A tryptophan flanked by methionines and a phenylalanine marks this site on the target, the HigA family addiction module antidote protein from an unclassified Methylobacterium. Facing it is a three-helix minibinder of 83 residues.

The target sequence is MSGDPLLSGLAPMHPGEWLREMILPAIGLAKAEIARRLGVSRQTLYDLIAERQPVTPAMALRLGKLFGNEAEFWLDLQQAYDLRLLEAQMAEELAGIVTLKAA

The starting binder is DEEEEEELLEALEQLYEEFKRLFKRFQKGLRRFIEEILEESGEEEDDEEGREEIEEEAEEILEEQEERFEKLLEKYMEAIIQQ

The predicted pose of the binder on its target:
């Protein structure tokens, strides 16, 4: 059931939204303290939660270590976001590429 | 019409199941992280009563997180409905 057209039209979720809405309000730590524990600058954290920067593999490892979940959780969110965004931006370019068929 | 309503309901169900899967993956390890934060900030005794208080507070935080999960899901469900 994946690939539903209505789901494809939905705005993609940036990993920063998950972090901002699901984690930060519940744990009560200041953003500066979270950045310190992650080993990154405050600006780096602010940019992530504002959805101005992607989660890199390095950041995914840091987040996974800190929160006790897998780094792949964060990377999967980022990949889905990137693909959904790029599919929209590249729609005409992709329409010009013909899928190969096996003989 | 009826066909459009069925497509909407299927999309909402798929969205709900995808969000549930994300939440379950996210929750792995989260309780332990919360308990560790509470232990660092608390002055609780390292005994049975102190442990129970930390676990109780961690459960309250996890319940709040579940409420936030529902709010985030609702945001995305409403976005589908508005399409």
């Amino acid at each position: 059931m994946s690939g539903d057209p209505l789901l494809s039209g939905l705005a993609p979720m940036h990993p920063g939204e998950w972090l901002r809405e699901m984690i930060l309000p519940a744990i009560g730590l200041a953003k500066a303290e979270i950045a310190r524990r992650l080993g990154v600058s405050r600006q780096t954290l602010y940019d992530l939660i504002a959805e101005r920067q992607p989660v890199t593999p390095a950041m995914a490892l840091r987040l996974g270590k800190l929160f006790g979940n897998e780094a792949e959780f964060w990377l999967d969110l980022q990949q889905a976001y990137d693909l959904r965004l790029l599919e929209a931006q590249m729609a005409e370019e992709l329409a010009g590429i013909v899928t190969l068929k096996a003989a | 019409d009826e066909e459009e309503e069925e497509e909407l309901l299927e999309a909402l169900e798929q969205l709900y199941e995808e969000f549930k899967r994300l939440f379950k993956r996210f929750q792995k390890g989260l309780r332990r992280f919360i308990e560790e934060i509470l232990e660092e900030s608390g002055e609780e005794e390292d005994d049975e009563e102190g442990r129970e208080e930390i676990e109780e507070e961690a459960e309250e935080i996890l319940e709040e997180q579940e409420e936030r999960f529902e709010k985030l899901l609702e945001k995305y469900m409403e976005a589908i409905i508005q399409q």

Every structure and binding outcome here comes from a prediction model, and none is measured.

That tryptophan is the target's Trp18, which the starting binder meets with Leu22 and Phe26 from helix 1 and Leu72 from helix 3. Binder helix 2 covers target Ile27, Leu29, Leu66 and Phe67, while the binder's two ends lie near target Leu6, Leu7 and Leu10. Each step mutates the best binder so far, called the reference, and is compared with it.

What does Glu7Ser/Leu15Met do? It is predicted to be very harmful, so the reference stands. In helix 1, binder position 7 only grazes the target with either side chain. Leu15 rests on target Leu7, whereas methionine meets target Leu10, which loses its contact with binder Ile80. The flexible methionine may disturb this cluster of leucines, though the serine could share the blame.

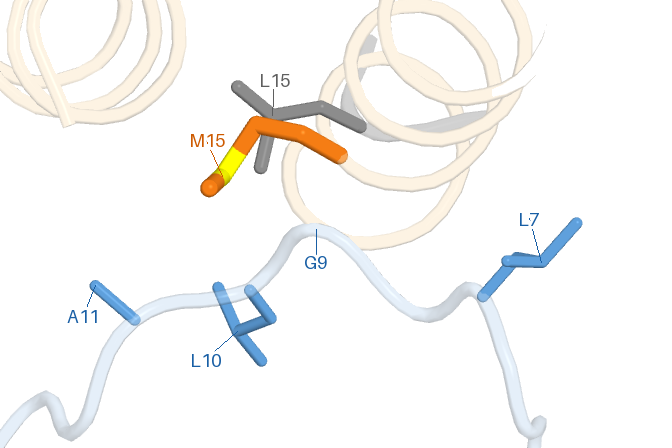
Leu15Met, with the old side chain in gray, the new one in orange, and target Leu7, Gly9, Leu10 and Ala11 in blue. Throughout, dashed lines are the polar contacts of just the one model drawn; the text counts only contacts that most of the models share.

How does Phe23Met/Phe26Tyr/Phe33Leu/Ala79Ser fare? It ranks far lower and is dropped. Binder Tyr26 gains a hydrogen bond to the backbone of target Met22 but lacks phenylalanine's contact with target Trp74, and the smaller Leu33 no longer reaches target Leu66. Binder position 23 still meets target Met22, while position 79 loses a faint touch on target Leu10. Perhaps a new hydrogen bond cannot repay the loss of aromatic packing.

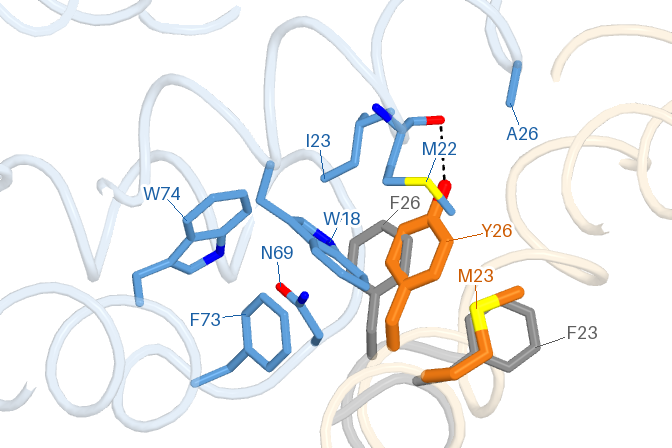
Phe26Tyr and Phe23Met near target Trp18, Met22, Ile23, Phe73 and Trp74.

What happens when Glu7Arg/Leu8Lys brings positive charge to helix 1? The pair is predicted to be harmless but no improvement, and the reference stays. Arginine skims target Leu6 as glutamate does, while binder Lys8 and Gln83 settle against that leucine. This edge seems to tolerate long charged side chains, probably because their tips can remain in water.

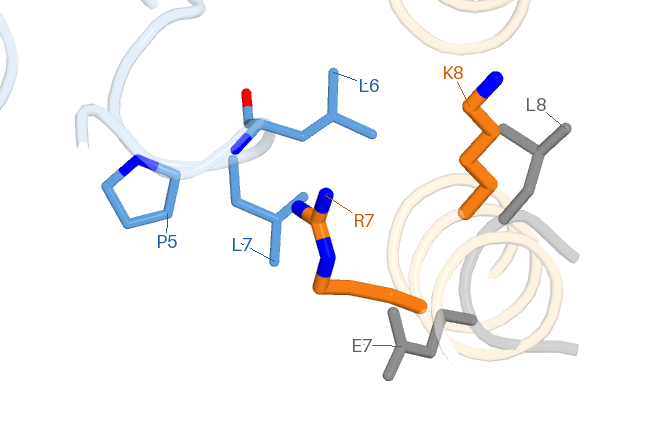
Glu7Arg and Leu8Lys beside target Pro5, Leu6 and Leu7.

Does Gln65Ala/Arg68Asn in helix 3 change the ranking? It ranks about level and is not kept. Alanine retains only a trace of glutamine's packing on target Met22. Asparagine gives up arginine's contact with target Pro25, but lies against Met22 and hydrogen bonds to its backbone. Binder Phe26 also picks up that methionine as Leu72 loses it, so gains and losses may cancel.

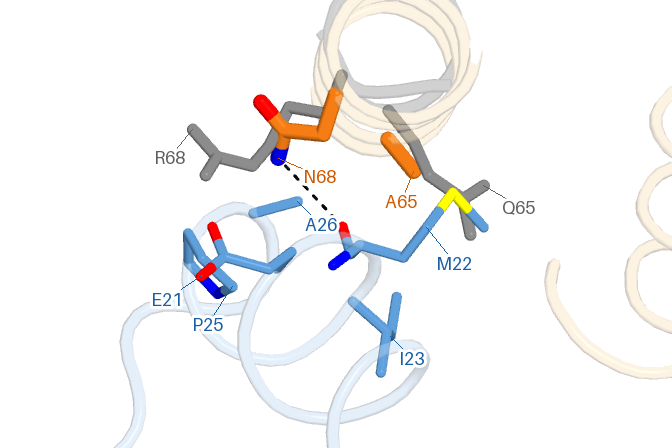
Arg68Asn and Gln65Ala with target Glu21, Met22, Ile23, Pro25 and Ala26.

What should we expect of Leu8Phe/Arg68Met/Leu72Gly/Ile80Trp? The calculation strongly disfavors it, and it is discarded. No reliable placement of the binder emerges, so only the old contacts can guide us. Binder Leu72 spans target Met13, Glu17, Trp18 and Met22. Glycine removes that side chain and tends to destabilize helices, making it a likely culprit, although Trp80 might also crowd target Leu7 and Leu10.

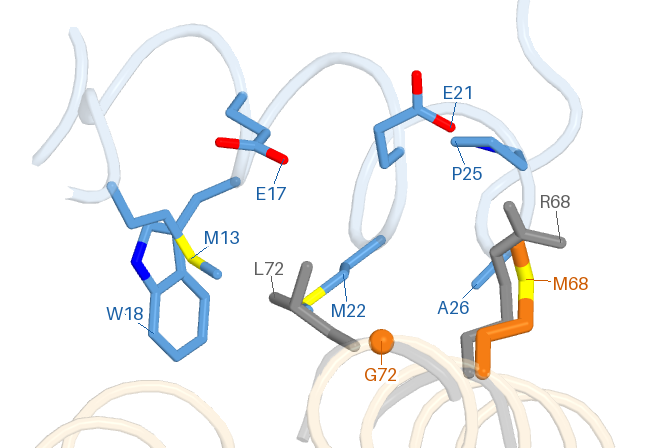
Arg68Met and Leu72Gly near target Met13, Glu17, Trp18, Met22 and Pro25.

Where does Glu7Ala/Arg68Asn land? It ranks higher and becomes the reference. Binder Ala7 still just brushes target Leu6, and Asn68 trades packing on target Pro25 for light touches on Glu21, Met22, Pro25 and Ala26. Nearby, binder Glu64 gains target Ala26, and binder Leu72 gains target Glu21. Alanine may steady helix 1 while the shorter asparagine lets helix 3 settle, but neither mutation is tested alone.

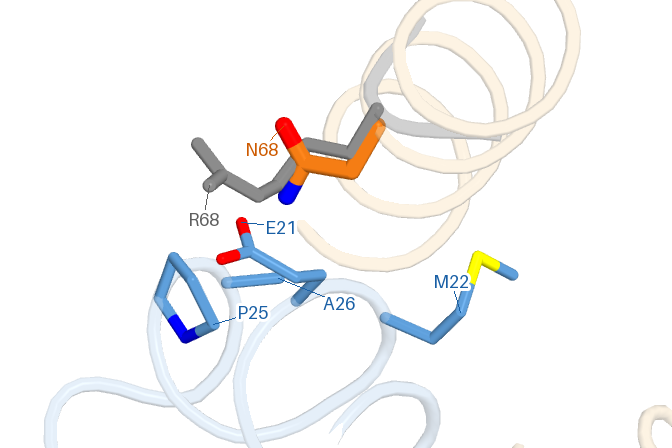
Arg68Asn facing target Glu21, Met22, Pro25 and Ala26.

How does helix 3 respond to Ile61Met/Tyr76Val? The design ranks much lower, leaving the reference in place, and its bound position is uncertain. In the reference, Ile61 sits on target Ala26 and Ile27, while Tyr76 covers target Leu10 and Met13 and hydrogen bonds to Glu17. Valine has neither tyrosine's reach nor its hydroxyl, which could explain some of the fall.

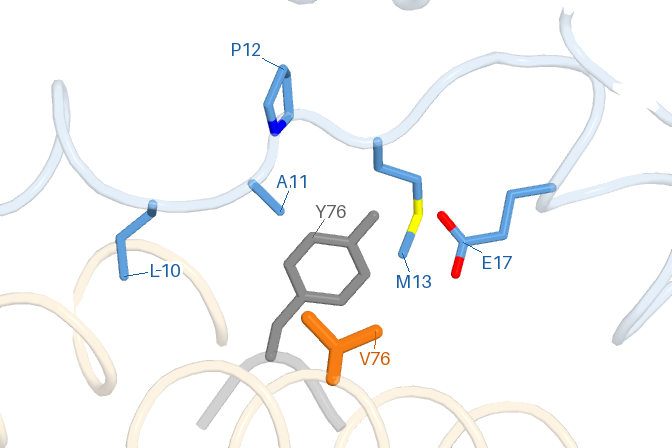
Tyr76Val alongside target Leu10, Pro12, Met13 and Glu17.

What about Leu22Phe/Leu30Val? It is predicted to be harmful and is set aside. Binder Phe22 keeps leucine's contacts with target Trp18, Phe73 and Leu77 and adds Asp76, while position 30 stays at the fringe of target Phe67. However, binder Gln65 and Leu72 both lose target Met22. The larger ring may nudge helix 3 out of place, so a local gain can carry a distant cost.

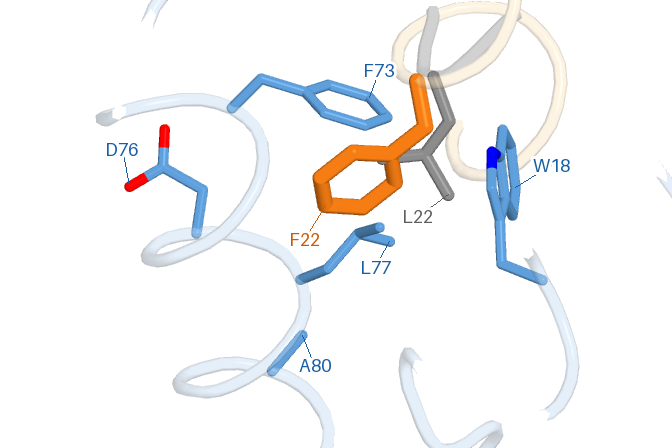
Leu22Phe among target Trp18, Phe73, Asp76 and Leu77.

What follows from shrinking one side chain and enlarging another with Phe19Val/Phe69Trp? The pair is heavily disfavored and goes no further. The reference sets Phe19 against target Met13 and Phe69 against target Trp18 and Met22. Valine could leave a hollow and tryptophan could overfill its space, but without a trustworthy model of the new complex these remain guesses.

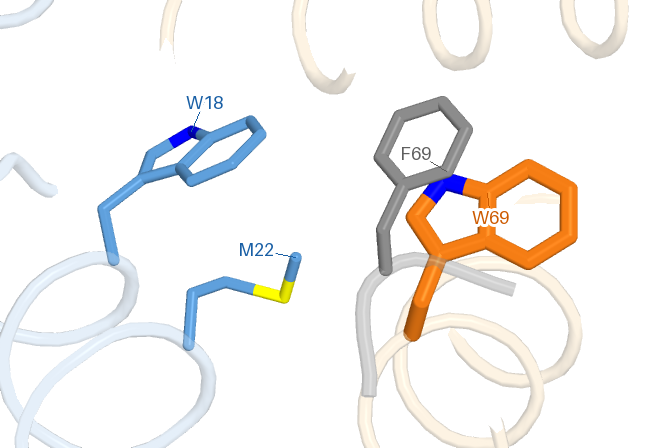
Phe69Trp next to target Trp18 and Met22.

How is Lys28Ser/Gln65Trp/Phe69Trp/Leu72Trp judged? It ranks far below the reference, which is retained, and the model cannot place it with confidence. Binder Lys28, in a loop, has only glancing contacts to lose. Gln65, Phe69 and Leu72, however, all converge on target Met22 from successive turns of helix 3, and three tryptophans are probably too bulky there.

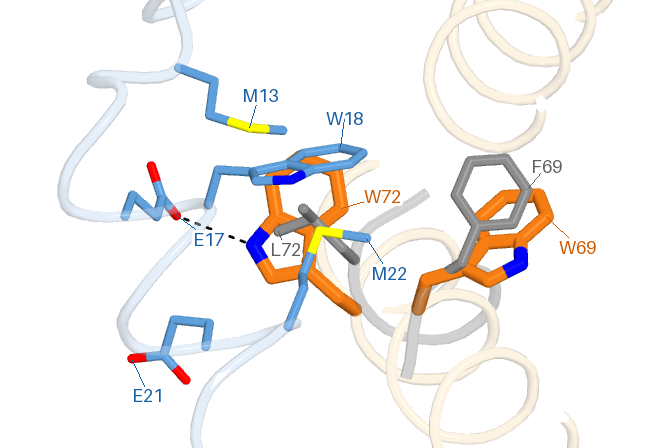
Leu72Trp and Phe69Trp with target Met13, Glu17, Trp18, Glu21 and Met22.

What comes of Phe69Ile/Leu72Trp/Tyr76Gln/Ile80Phe? This set is predicted to be severely harmful and is rejected. The original side chains form a stripe along helix 3, running from target Trp18 and Met22 past Met13 and Glu17 to Leu6 and Leu10. The replacements yield no dependable complex. They remain mostly hydrophobic, which suggests that shape matters as well as greasiness.

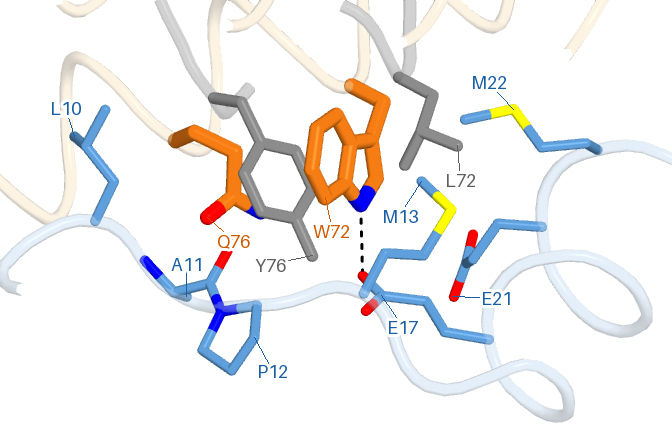
Leu72Trp and Tyr76Gln near target Leu10, Met13, Glu17 and Met22.

Which way does Ala7Gly/Arg25Lys move the design? It ranks lower, so the reference holds. Binder Arg25 lies on target Phe73 and forms a salt bridge with target Asp76, whereas lysine, despite the same charge, scarcely reaches either. Arginine's longer, flat-ended side chain may suit this pairing of ring and acid. Glycine keeps the faint contact with target Leu6 but could loosen helix 1.

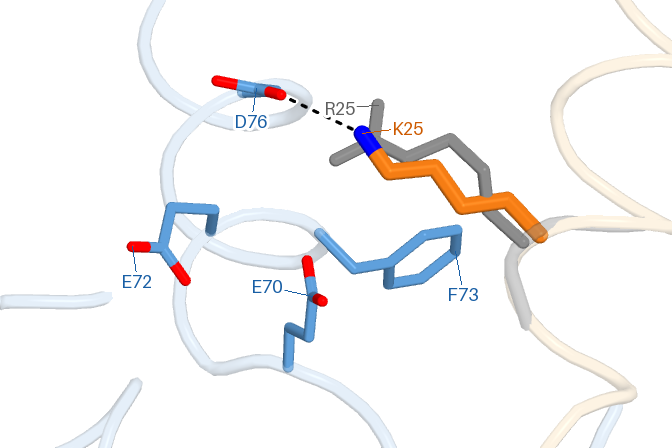
Arg25Lys opposite target Glu70, Glu72, Phe73 and Asp76.

What does the calculation make of Leu22Asn/Phe23Tyr/Ile37Leu/Ile80Leu? It favors the set, and all four mutations enter the reference. Binder Asn22 keeps target Trp18 and Phe73 but releases Leu77, and Tyr23 stays on target Met22. Binder Leu37 retains target Leu29 without Arg37, while Leu80 keeps target Leu6 and exchanges Leu10 for Leu7.

Elsewhere, binder Leu15 gains target Leu10, and Phe26 adds packing on target Met22 and a hydrogen bond from its own backbone to target Asn69. Helix 1 may be seating more snugly, though no single mutation can take the credit.

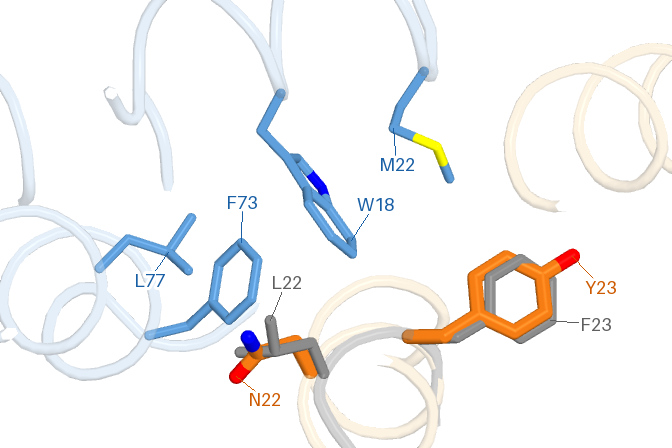
Leu22Asn and Phe23Tyr beside target Trp18, Met22, Phe73 and Leu77.

What is the effect of Arg25Val/Leu37His? It is strongly disfavored, and neither mutation is kept. Binder Val25 still touches target Phe73 but cannot make arginine's salt bridges to target Glu70 and Asp76. In helix 2, His37 meets target Leu29 as leucine does, though with a more polar side chain. Together with the lysine result, this suggests that the salt bridges matter.

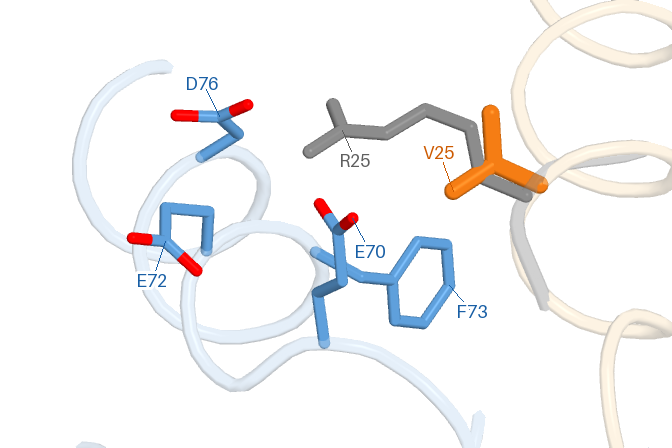
Arg25Val with target Glu70, Glu72, Phe73 and Asp76.

How does Ala11Ile/Phe26Met/Lys28Arg/Tyr76Trp compare? It ranks far lower and is abandoned, with no convincing bound arrangement to inspect. In the reference, Phe26 nestles among target Trp18, Met22, Ile23, Phe73 and Trp74, a pocket that methionine may fill poorly. The other mutations enlarge side chains already engaged: Ala11 with target Leu6 and Leu7, Lys28 with target Glu70, and Tyr76 with target Glu17. Any could contribute.

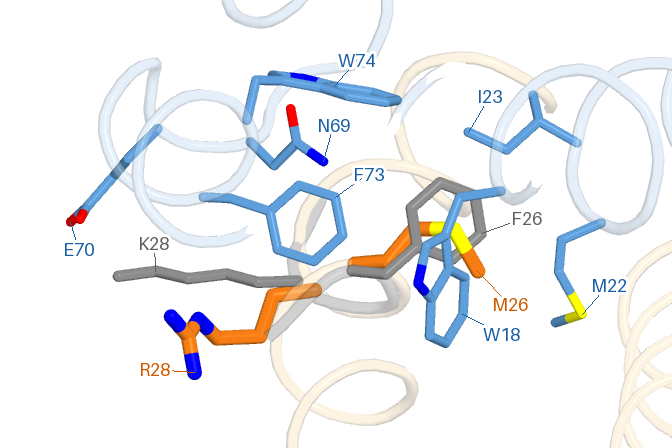
Phe26Met and Lys28Arg among target Trp18, Met22, Glu70, Phe73 and Trp74.

Does Asp1Ser/Glu57Ala make a difference? It is predicted to be harmless, ranking about the same, and the reference is unchanged. Neither the binder's first residue nor position 57 in helix 3 makes lasting contact with the target before or after, which is presumably why these charges matter little.

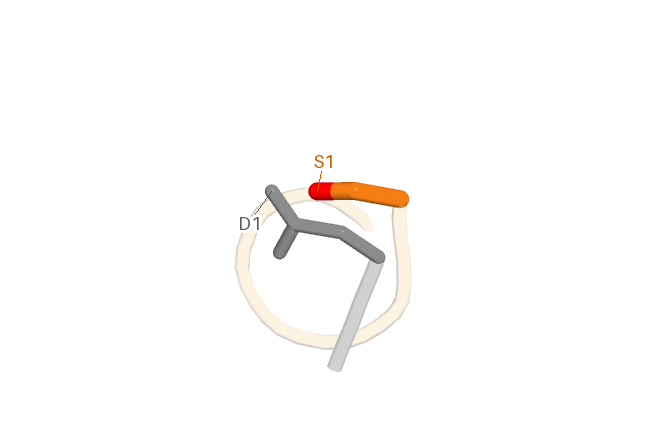
Asp1Ser, with no target residue near enough to be drawn.

The best design overall therefore carries Glu7Ala/Leu22Asn/Phe23Tyr/Ile37Leu/Arg68Asn/Ile80Leu. It ranks higher than the starting binder, and its interface is confidently predicted.

Its sequence is DEEEEEALLEALEQLYEEFKRNYKRFQKGLRRFIEELLEESGEEEDDEEGREEIEEEAEEILEEQEENFEKLLEKYMEALIQQ

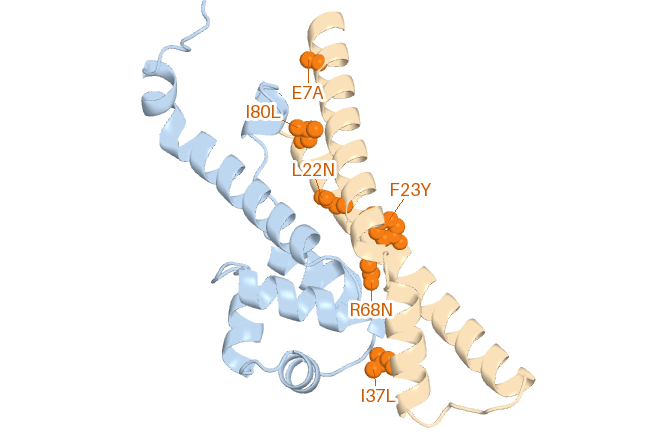
The whole final complex, with the target in pale blue, the binder in pale orange, and side chains that differ from the start as orange spheres.

What, then, does this target want from a binder? Since the mutations come in groups, each preference is an inference. At the centre, the predictions favor phenylalanine at binder position 26, in the pocket by target Trp18, with Phe19, Phe69 and Leu72 covering the target's Met13 and Met22, and Phe33 on the neighbouring hydrophobic patch. At the rim, they favor side chains that both pack and pair with acids: Arg25 for target Phe73, Glu70 and Asp76, and Tyr76 for target Met13 and Glu17.

They also favor a modestly sized residue at binder position 22, an aromatic ring at 23, and leucine or similar packing at 15, 37 and 80, along with Ala7 and Asn68 in combination. Binder positions 1, 8 and 57 appear more forgiving. The predictions disfavor designs that put tryptophans on the contact face of helix 3, introduce glycine into helices, strip the central aromatic rings or give up the salt bridges of Arg25.